The target is a two-component regulator propeller domain-containing protein from Bacteroides.

Target sequence: MNYYSITTFEGLPSNTVSAIKKDASGFIWFGTKVGLCRFDGCEVKTYPLLSEDDIWSIEELDNDTLLLGTVSGLKYFSRKANSTVKLDIPSTIVKSIRKTAESQFLVGTEAGLYLVVP

Starting nanobody (VHH), numbered sequentially along the chain: QVQLVESVGGLVQPGDSLRLSCAASGPRFSLNSMAWFRQVPGKEREFVSHITSSGSTKYADSVEGRFTISRDSAKRTVYLQMNTLAPEDTAAYYCAAVGAIPLGAEEPRFWASWGQGTLVTVSS

Co-folded model of the target and the binder:
Amino acid sequence: MNYYSITTFEGLPSNTVSAIKKDASGFIWFGTKVGLCRFDGCEVKTYPLLSEDDIWSIEELDNDTLLLGTVSGLKYFSRKANSTVKLDIPSTIVKSIRKTAESQFLVGTEAGLYLVVP
Amino acid sequence: QVQLVESVGGLVQPGDSLRLSCAASGPRFSLNSMAWFRQVPGKEREFVSHITSSGSTKYADSVEGRFTISRDSAKRTVYLQMNTLAPEDTAAYYCAAVGAIPLGAEEPRFWASWGQGTLVTVSS
């Protein structure tokens, strides 16, 4: 059994990692205090667009879109377009995202619980 | 943020009906939930009704059976049909919207966007 360490030395934008999600293609996504990054087994790729976001939760919507729970709300992140759209909910910390059915997600926030149906 | 504009309210007699409308506009108009709240001066905003994009509805006990919420997805408009109005229905009525389905959320804090409010007065 092998253990791997991934820190700012290996390219993480912050050692404060609040979320980890493996996508369907096998990439591992990390939500950090200062943004999002992706690990392919060899390299860490950072996403400067999200460098101001403290990311607490990550869920995969489809082949292109990740749901990102941040300290200021929920964002849809397109991996192909490298762009975000913020969901219109009150500004609040989104602590967790759980897929409950095809295209349905429970979203836990400090303002309350929401069901998101994209 | 979605911008919400309520129709003109009015002064009516007990037993009358009135229909309120609220149109959504702005850079984003994808609305998963819309609601009506009302407020009597000196009191907190009170939940009246909400409707989701799938058409599911919920009503406060005090208005169930008398009020009907509906929406027109083509016009991005929500309506509140208020029948059998009584003096206790006198309030400022507010339209609200949010981009998700708030679970158990009769509280104003779950709603992201608000209209300016429209006064409905039922004479006593």
């Amino acid at each position: 059994m092998n253990y791997y360490s991934i820190t700012t030395f290996e390219g993480l934008p912050s050692n404060t990692v609040s979320a980890i999600k493996k996508d369907a293609s096998g990439f591992i996504w990390f939500g950090t205090k200062v943004g999002l990054c992706r690990f392919d087994g060899c390299e860490v790729k950072t996403y400067p667009l999200l460098s101001e976001d403290d990311i607490w939760s990550i869920e995969e919507l489809d082949n292109d879109t990740l749901l990102l729970g941040t300290v200021s709300g929920l964002k849809y992140f397109s991996r192909k377009a490298n762009s975000t759209v913020k969901l219109d909910i009150p500004s609040t910390i989104v602590k967790s995202i759980r897929k409950t059915a095809e295209s349905q997600f429970l979203v836990g926030t400090e303002a309350g619980l929401y069901l998101v149906v994209p | 943020q979605v911008q919400l504009v309520e129709s003109v309210g009015g002064l009516v007699q007990p037993g009358d009906s009135l229909r309120l409308s609220c149109a959504a506009s702005g850079p984003r108009f994808s609305l998963n939930s819309m609601a009506w709240f009302r407020q009597v001066p000196g009191k907190e905003r009170e939940f009246v009704s909400h409707i989701t994009s799938s058409g599911s509805t919920k009503y406060a006990d005090s208005v169930e059976g008398r009020f009907t919420i509906s929406r027109d997805s083509a016009k991005r408009t929500v309506y509140l049909q208020m029948n059998t109005l009584a003096p206790e229905d006198t309030a400022a009525y507010y339209c609200a919207a949010v981009g998700a389905i708030p679970l158990g959320a009769e509280e104003p804090r779950f709603w992201a966007s608000w209209g300016q409010g429209t006064l409905v007065t039922v004479s006593s």

All structures and outcomes described here are computed predictions, not measurements.

The first design makes the substitution F110T in the binder's CDR3. F110 lies against target A111, G112 and Y114, and its backbone hydrogen-bonds to Y114. The predicted strength of binding grows, and this design becomes the parent. T110 keeps both the hydrogen bond and the packing with Y114 but no longer reaches A111 or G112. The ring is evidently dispensable, although the contacts do not explain why threonine does better.

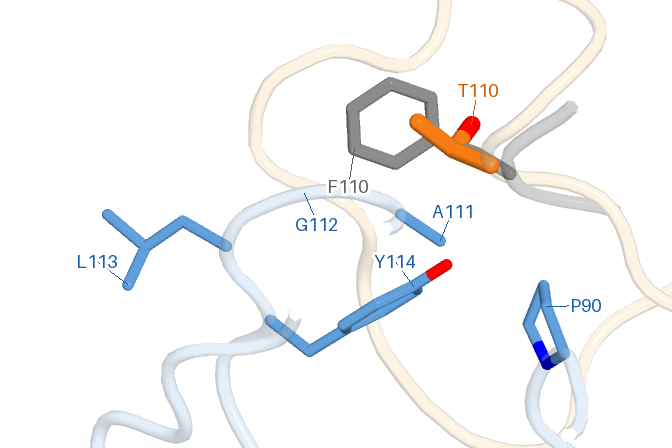
F110T beside target A111, G112 and Y114, with the old side chain gray, the new one orange and target residues blue. The close-ups each come from a single predicted structure, whose polar contacts are dashed; the text goes by what most predictions agree on, which may be fewer bonds.

The next design combines G99Q, T110H and W111Y in CDR3. In the parent, G99 forms a backbone-to-backbone hydrogen bond with target D88, T110 engages target Y114, and W111 grazes target P90. Together, the substitutions are predicted to strongly disfavor binding, and the parent stays. Q99 keeps the backbone bond, adds another to the D88 backbone and rests against L87 and D88, while Y111 still grazes P90. H110 retains the bond to Y114 and gains one to the target A111 backbone, but loses the Y114 packing. Binder N32 also bonds to the target V117 backbone. Added hydrogen bonds thus do not guarantee a better design, and no single substitution can be blamed.

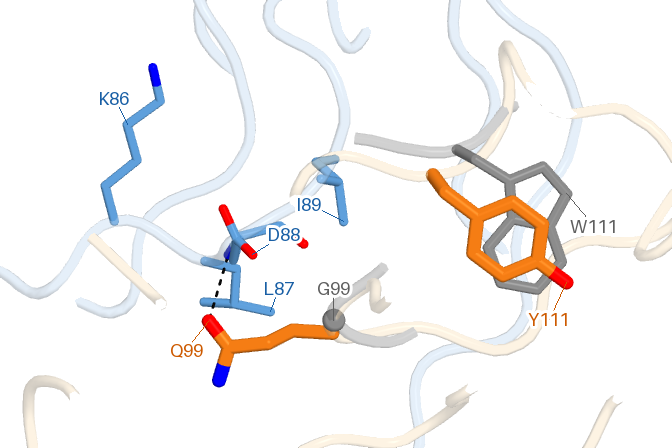
G99Q and W111Y, with target K86, L87, D88 and I89.

R109Y replaces a CDR3 arginine that, in the parent, hydrogen-bonds to the backbone of target E110 and leans on target A111. Modeled binding deteriorates sharply. The variant cannot be placed reliably on the target, so its contacts are unknown. A plausible reading is that arginine's long, flexible side chain reaches this target loop in a way that a rigid aromatic ring cannot.

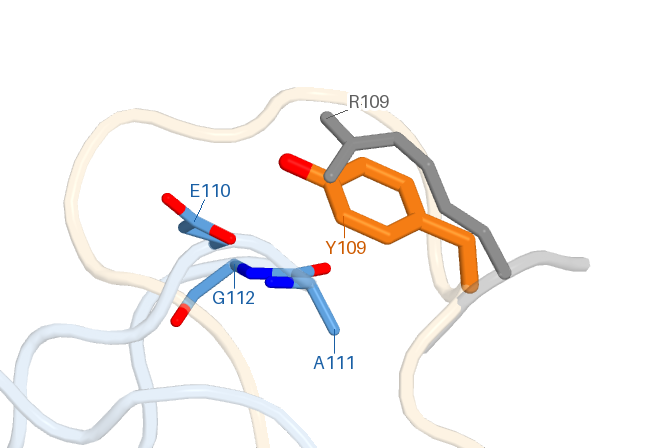
R109Y laid onto the parent's pose, near target E110, A111 and G112.

T110Y exchanges the threonine that sits against target Y114 and bonds to it through the backbone. Predicted engagement of the target is essentially unchanged, and threonine is retained. Y110 preserves the hydrogen bond and spreads over target G112, L113 and Y114. The site apparently has room for a ring, but covering more surface brings no clear benefit.

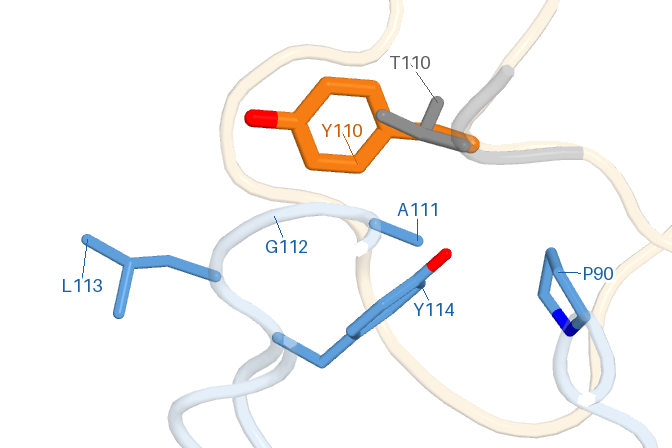
T110Y, with target A111, G112, L113 and Y114.

In CDR1, S30R alters a serine that has no lasting contact with the target. The change is affinity-neutral in the prediction and is not carried forward. R30 finds no steady partner either, which suggests that this position lies outside the interface, where extra length and charge matter little.

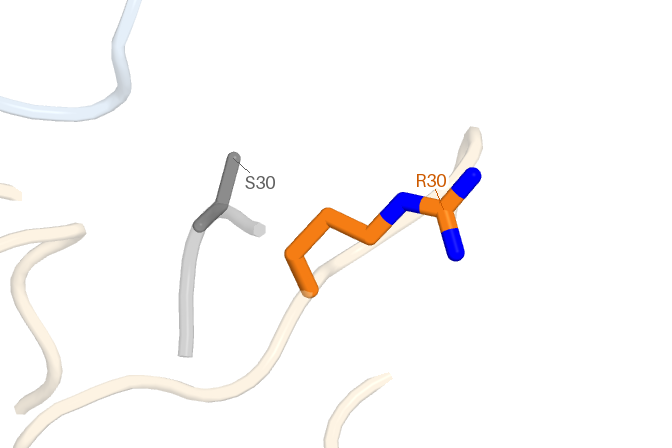
S30R, with the parent laid onto the new pose and no target residue near enough to draw.

R109I returns to the arginine that contacts the target E110 backbone and A111. When this substitution is modeled, the complex is greatly destabilized, and no dependable binding geometry emerges. Isoleucine is short, branched and unable to donate a side-chain hydrogen bond. Since tyrosine also fares badly, arginine's reach, its positive charge or both probably matter.

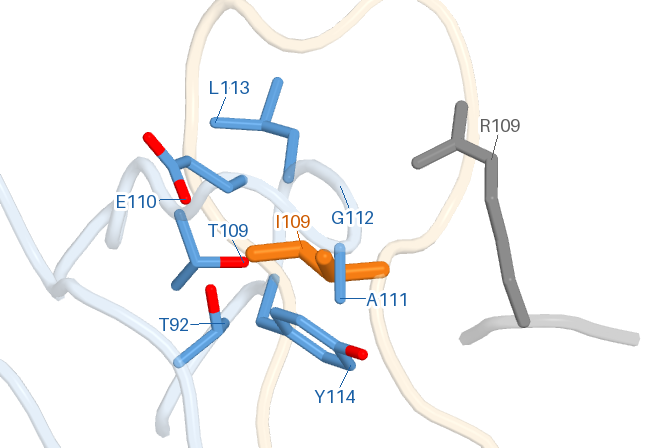
R109I laid onto the parent's pose, near target E110, A111 and G112.

L103D changes a CDR3 leucine that both rests against target L113 and pairs with it through a backbone hydrogen bond. For this variant the predicted strength of binding falls steeply, and its position on the target is uncertain. The likely cause is that a short carboxylate cannot replace leucine's nonpolar contact and is costly to strip of water beside a hydrophobic strand.

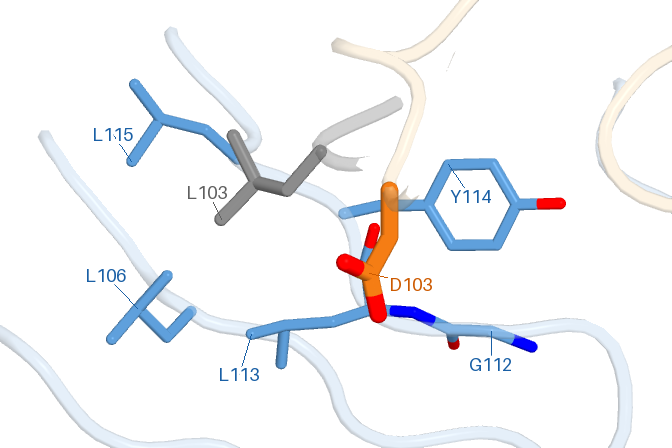
L103D laid onto the parent's pose, near target L106, L113, Y114 and L115.

L103R puts the opposite charge in place of the same leucine, the partner of target L113. Applied to the parent, it is predicted to heavily disfavor binding, again without a trustworthy model of the complex. Because both charges are rejected, the loss of a well-fitting hydrophobic side chain is a better explanation than repulsion of one particular charge.

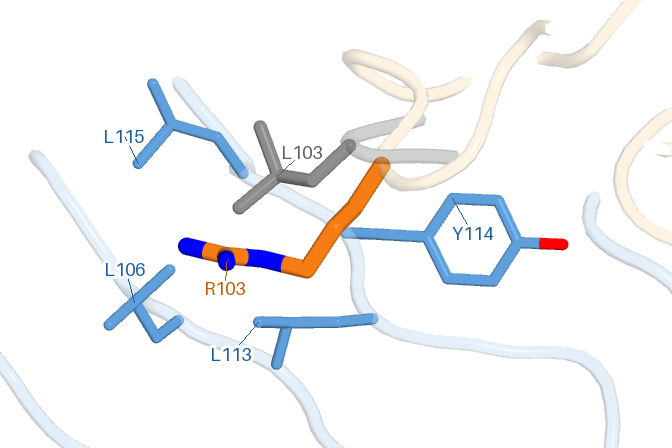
L103R laid onto the parent's pose, near target L106, L113, Y114 and L115.

Another design joins G99I, L103Y and S113V, all in CDR3. The parent's G99 and L103 make backbone bonds to target D88 and L113, respectively, and its S113 only brushes D88. Computed binding deteriorates severely, leaving no reliable contacts to inspect. The result fits the sensitivity already seen at position 103, but the branched residues introduced near target D88 could equally be responsible.

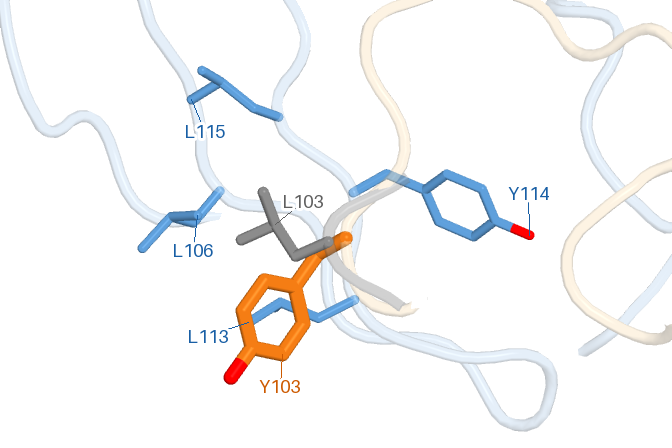
L103Y laid onto the parent's pose, near target L106, L113, Y114 and L115.

N32H replaces a CDR1 asparagine that makes no consistent target contact in the parent. Predicted engagement of the target intensifies, and this design becomes the parent. H32 hydrogen-bonds to target D88 and lies against it. The imidazole ring extends farther than asparagine's amide and is a good partner for an acidic residue, so the gain probably comes from CDR1 now helping to hold a residue that CDR3 already binds.

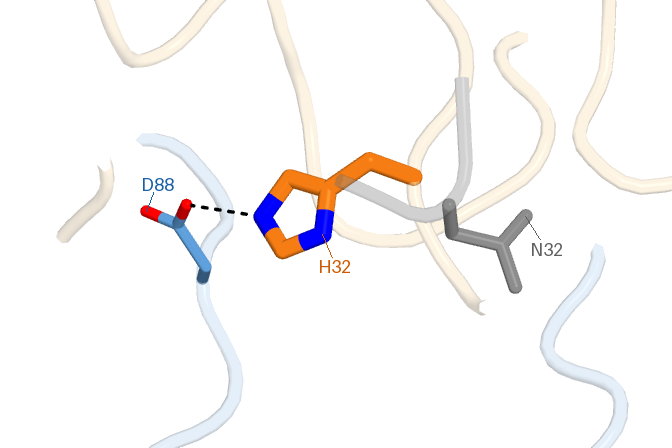
N32H, with target D88.

G99E, P102I and T110F are then made together in CDR3. Beforehand, G99 bonds to the target D88 backbone, while P102 and T110 both contact target Y114. The combination is predicted to be strongly affinity-reducing and is discarded. E99 makes the same contacts with target L87 and D88 that glutamine did, I102 still touches Y114, and binder S113 gains a hydrogen bond to D88. F110 keeps its backbone bond but packs against target A111 instead of Y114. Placing an acid beside D88, freeing a backbone restrained by proline and undoing F110T may each contribute.

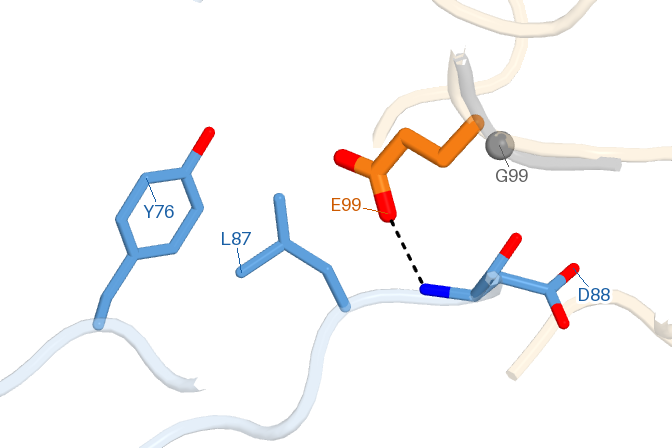
G99E, with target Y76, L87 and D88.

The following design carries R28T in CDR1 with G104A and T110A in CDR3. R28 and G104 make only glancing contact with target V85 and L113, respectively, whereas T110 packs against and bonds to Y114. In the model, the stability of the complex is about the same, and the parent is kept. T28 has no steady contact, A104 still skims L113, and A110 retains only the backbone bond. Unless opposing effects cancel, the lost side-chain contacts are worth little.

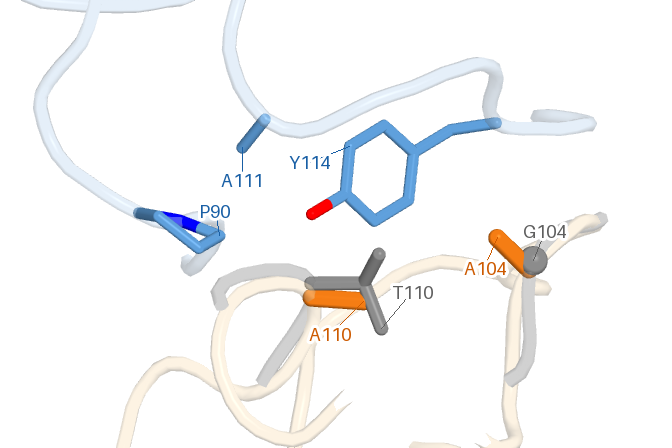
T110A and G104A, with target P90, A111 and Y114.

G99Q, A105P and W111Y are combined in CDR3. The parent's G99 bonds to the target D88 backbone, A105 has no stable target contact, and W111 lightly touches target P90. The predicted strength of binding increases, and all three substitutions pass into the new parent. Q99 keeps the backbone pairing, adds a bond to the D88 backbone and lies against L87 and D88. The backbone of binder Q1, in the framework, now bonds to D88 too. Y111 remains marginal, and P105 makes no steady contact, though it may stiffen the loop.

No substitution can be credited alone. G99Q and W111Y also appeared earlier with T110H, in a design predicted to be far worse. That makes H110 a suspect, but the earlier design also lacked H32 and P105.

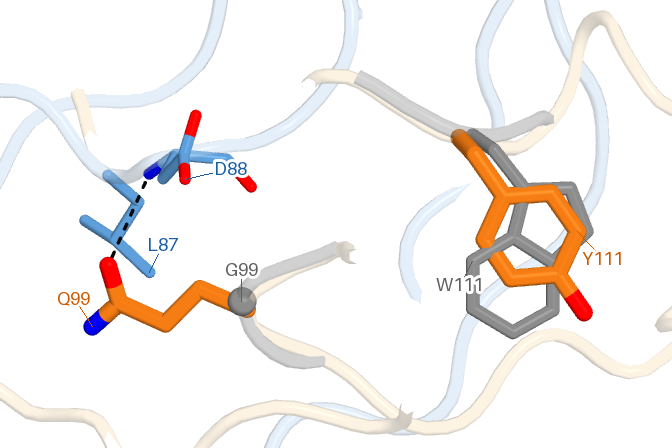
G99Q and W111Y, with target L87 and D88.

T110D introduces an acid in place of the threonine that contacts target Y114 through both packing and a backbone bond. The substitution is predicted to strongly disfavor binding and is rejected. D110 keeps the bond but loses the packing, and binder Q1 loses its bond to target D88. Lost packing alone is an unlikely cause, since the design containing A110 tolerated it. More probably, a negative charge is unwelcome beside Y114 and the loop bearing target E110.

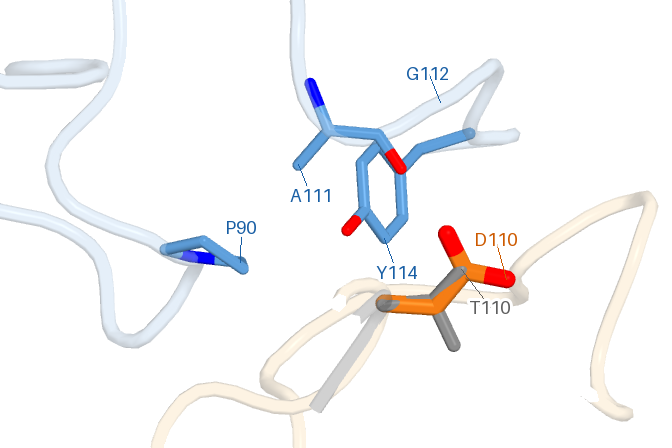
T110D, with target P90, A111, G112 and Y114.

T110S removes the methyl group from that same threonine beside target Y114. Modeled binding holds steady, and the parent stands. S110 keeps the backbone bond and gives up the packing, just as aspartate does. Their different outcomes support the inference that the trouble with aspartate is its charge.

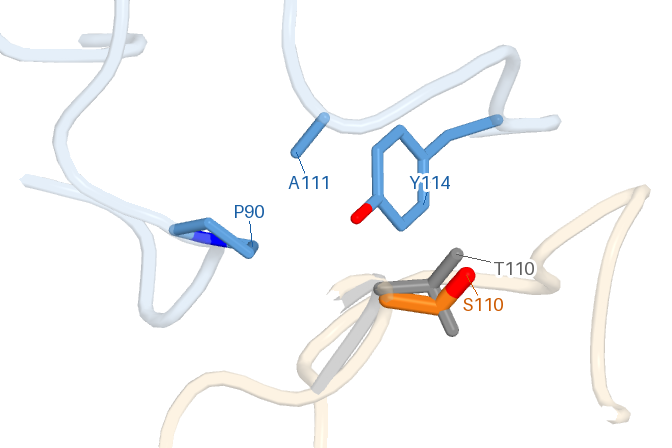
T110S, with target P90, A111 and Y114.

The best design overall carries N32H, G99Q, A105P, F110T and W111Y. It is predicted to bind far better than the starting nanobody, and its interface is modeled with confidence.

Final sequence: QVQLVESVGGLVQPGDSLRLSCAASGPRFSLHSMAWFRQVPGKEREFVSHITSSGSTKYADSVEGRFTISRDSAKRTVYLQMNTLAPEDTAAYYCAAVQAIPLGPEEPRTYASWGQGTLVTVSS

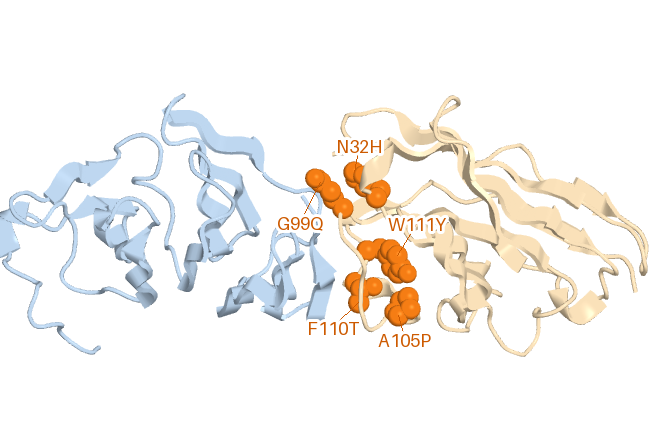
The final complex, with the target pale blue, the binder pale orange and side chains that differ from the start as orange spheres.

The predictions favor a binder that holds two neighboring features of this target. One is the strand from L113 to L115. Binder I101 and L103 pair with its backbone and cover its leucines, while V98, A100, P102, L103 and T110 gather around Y114. Position 103 is best left as leucine, and either charge there should be avoided. Position 110 keeps its backbone bond to Y114 with many side chains. Threonine, serine and tyrosine do about equally well, phenylalanine less well and aspartate poorly. Arginine is preferred to tyrosine or isoleucine at 109, although it is not among the final model's steady contacts.

The other feature is the target loop from L87 to P90. Binder V98 and A112 supply small nonpolar contacts, while H32, Q99 and the backbone of Q1 and V2 hydrogen-bond to D88. Histidine at 32 is favored in its own right, whereas glutamine at 99 is supported only in combination. Binder positions 28, 30 and 104 appear tolerant of the changes tried. Overall, the models favor preserved backbone pairing, hydrophobic cover for the strand and polar partners for D88, and they give no reward for added contacts as such.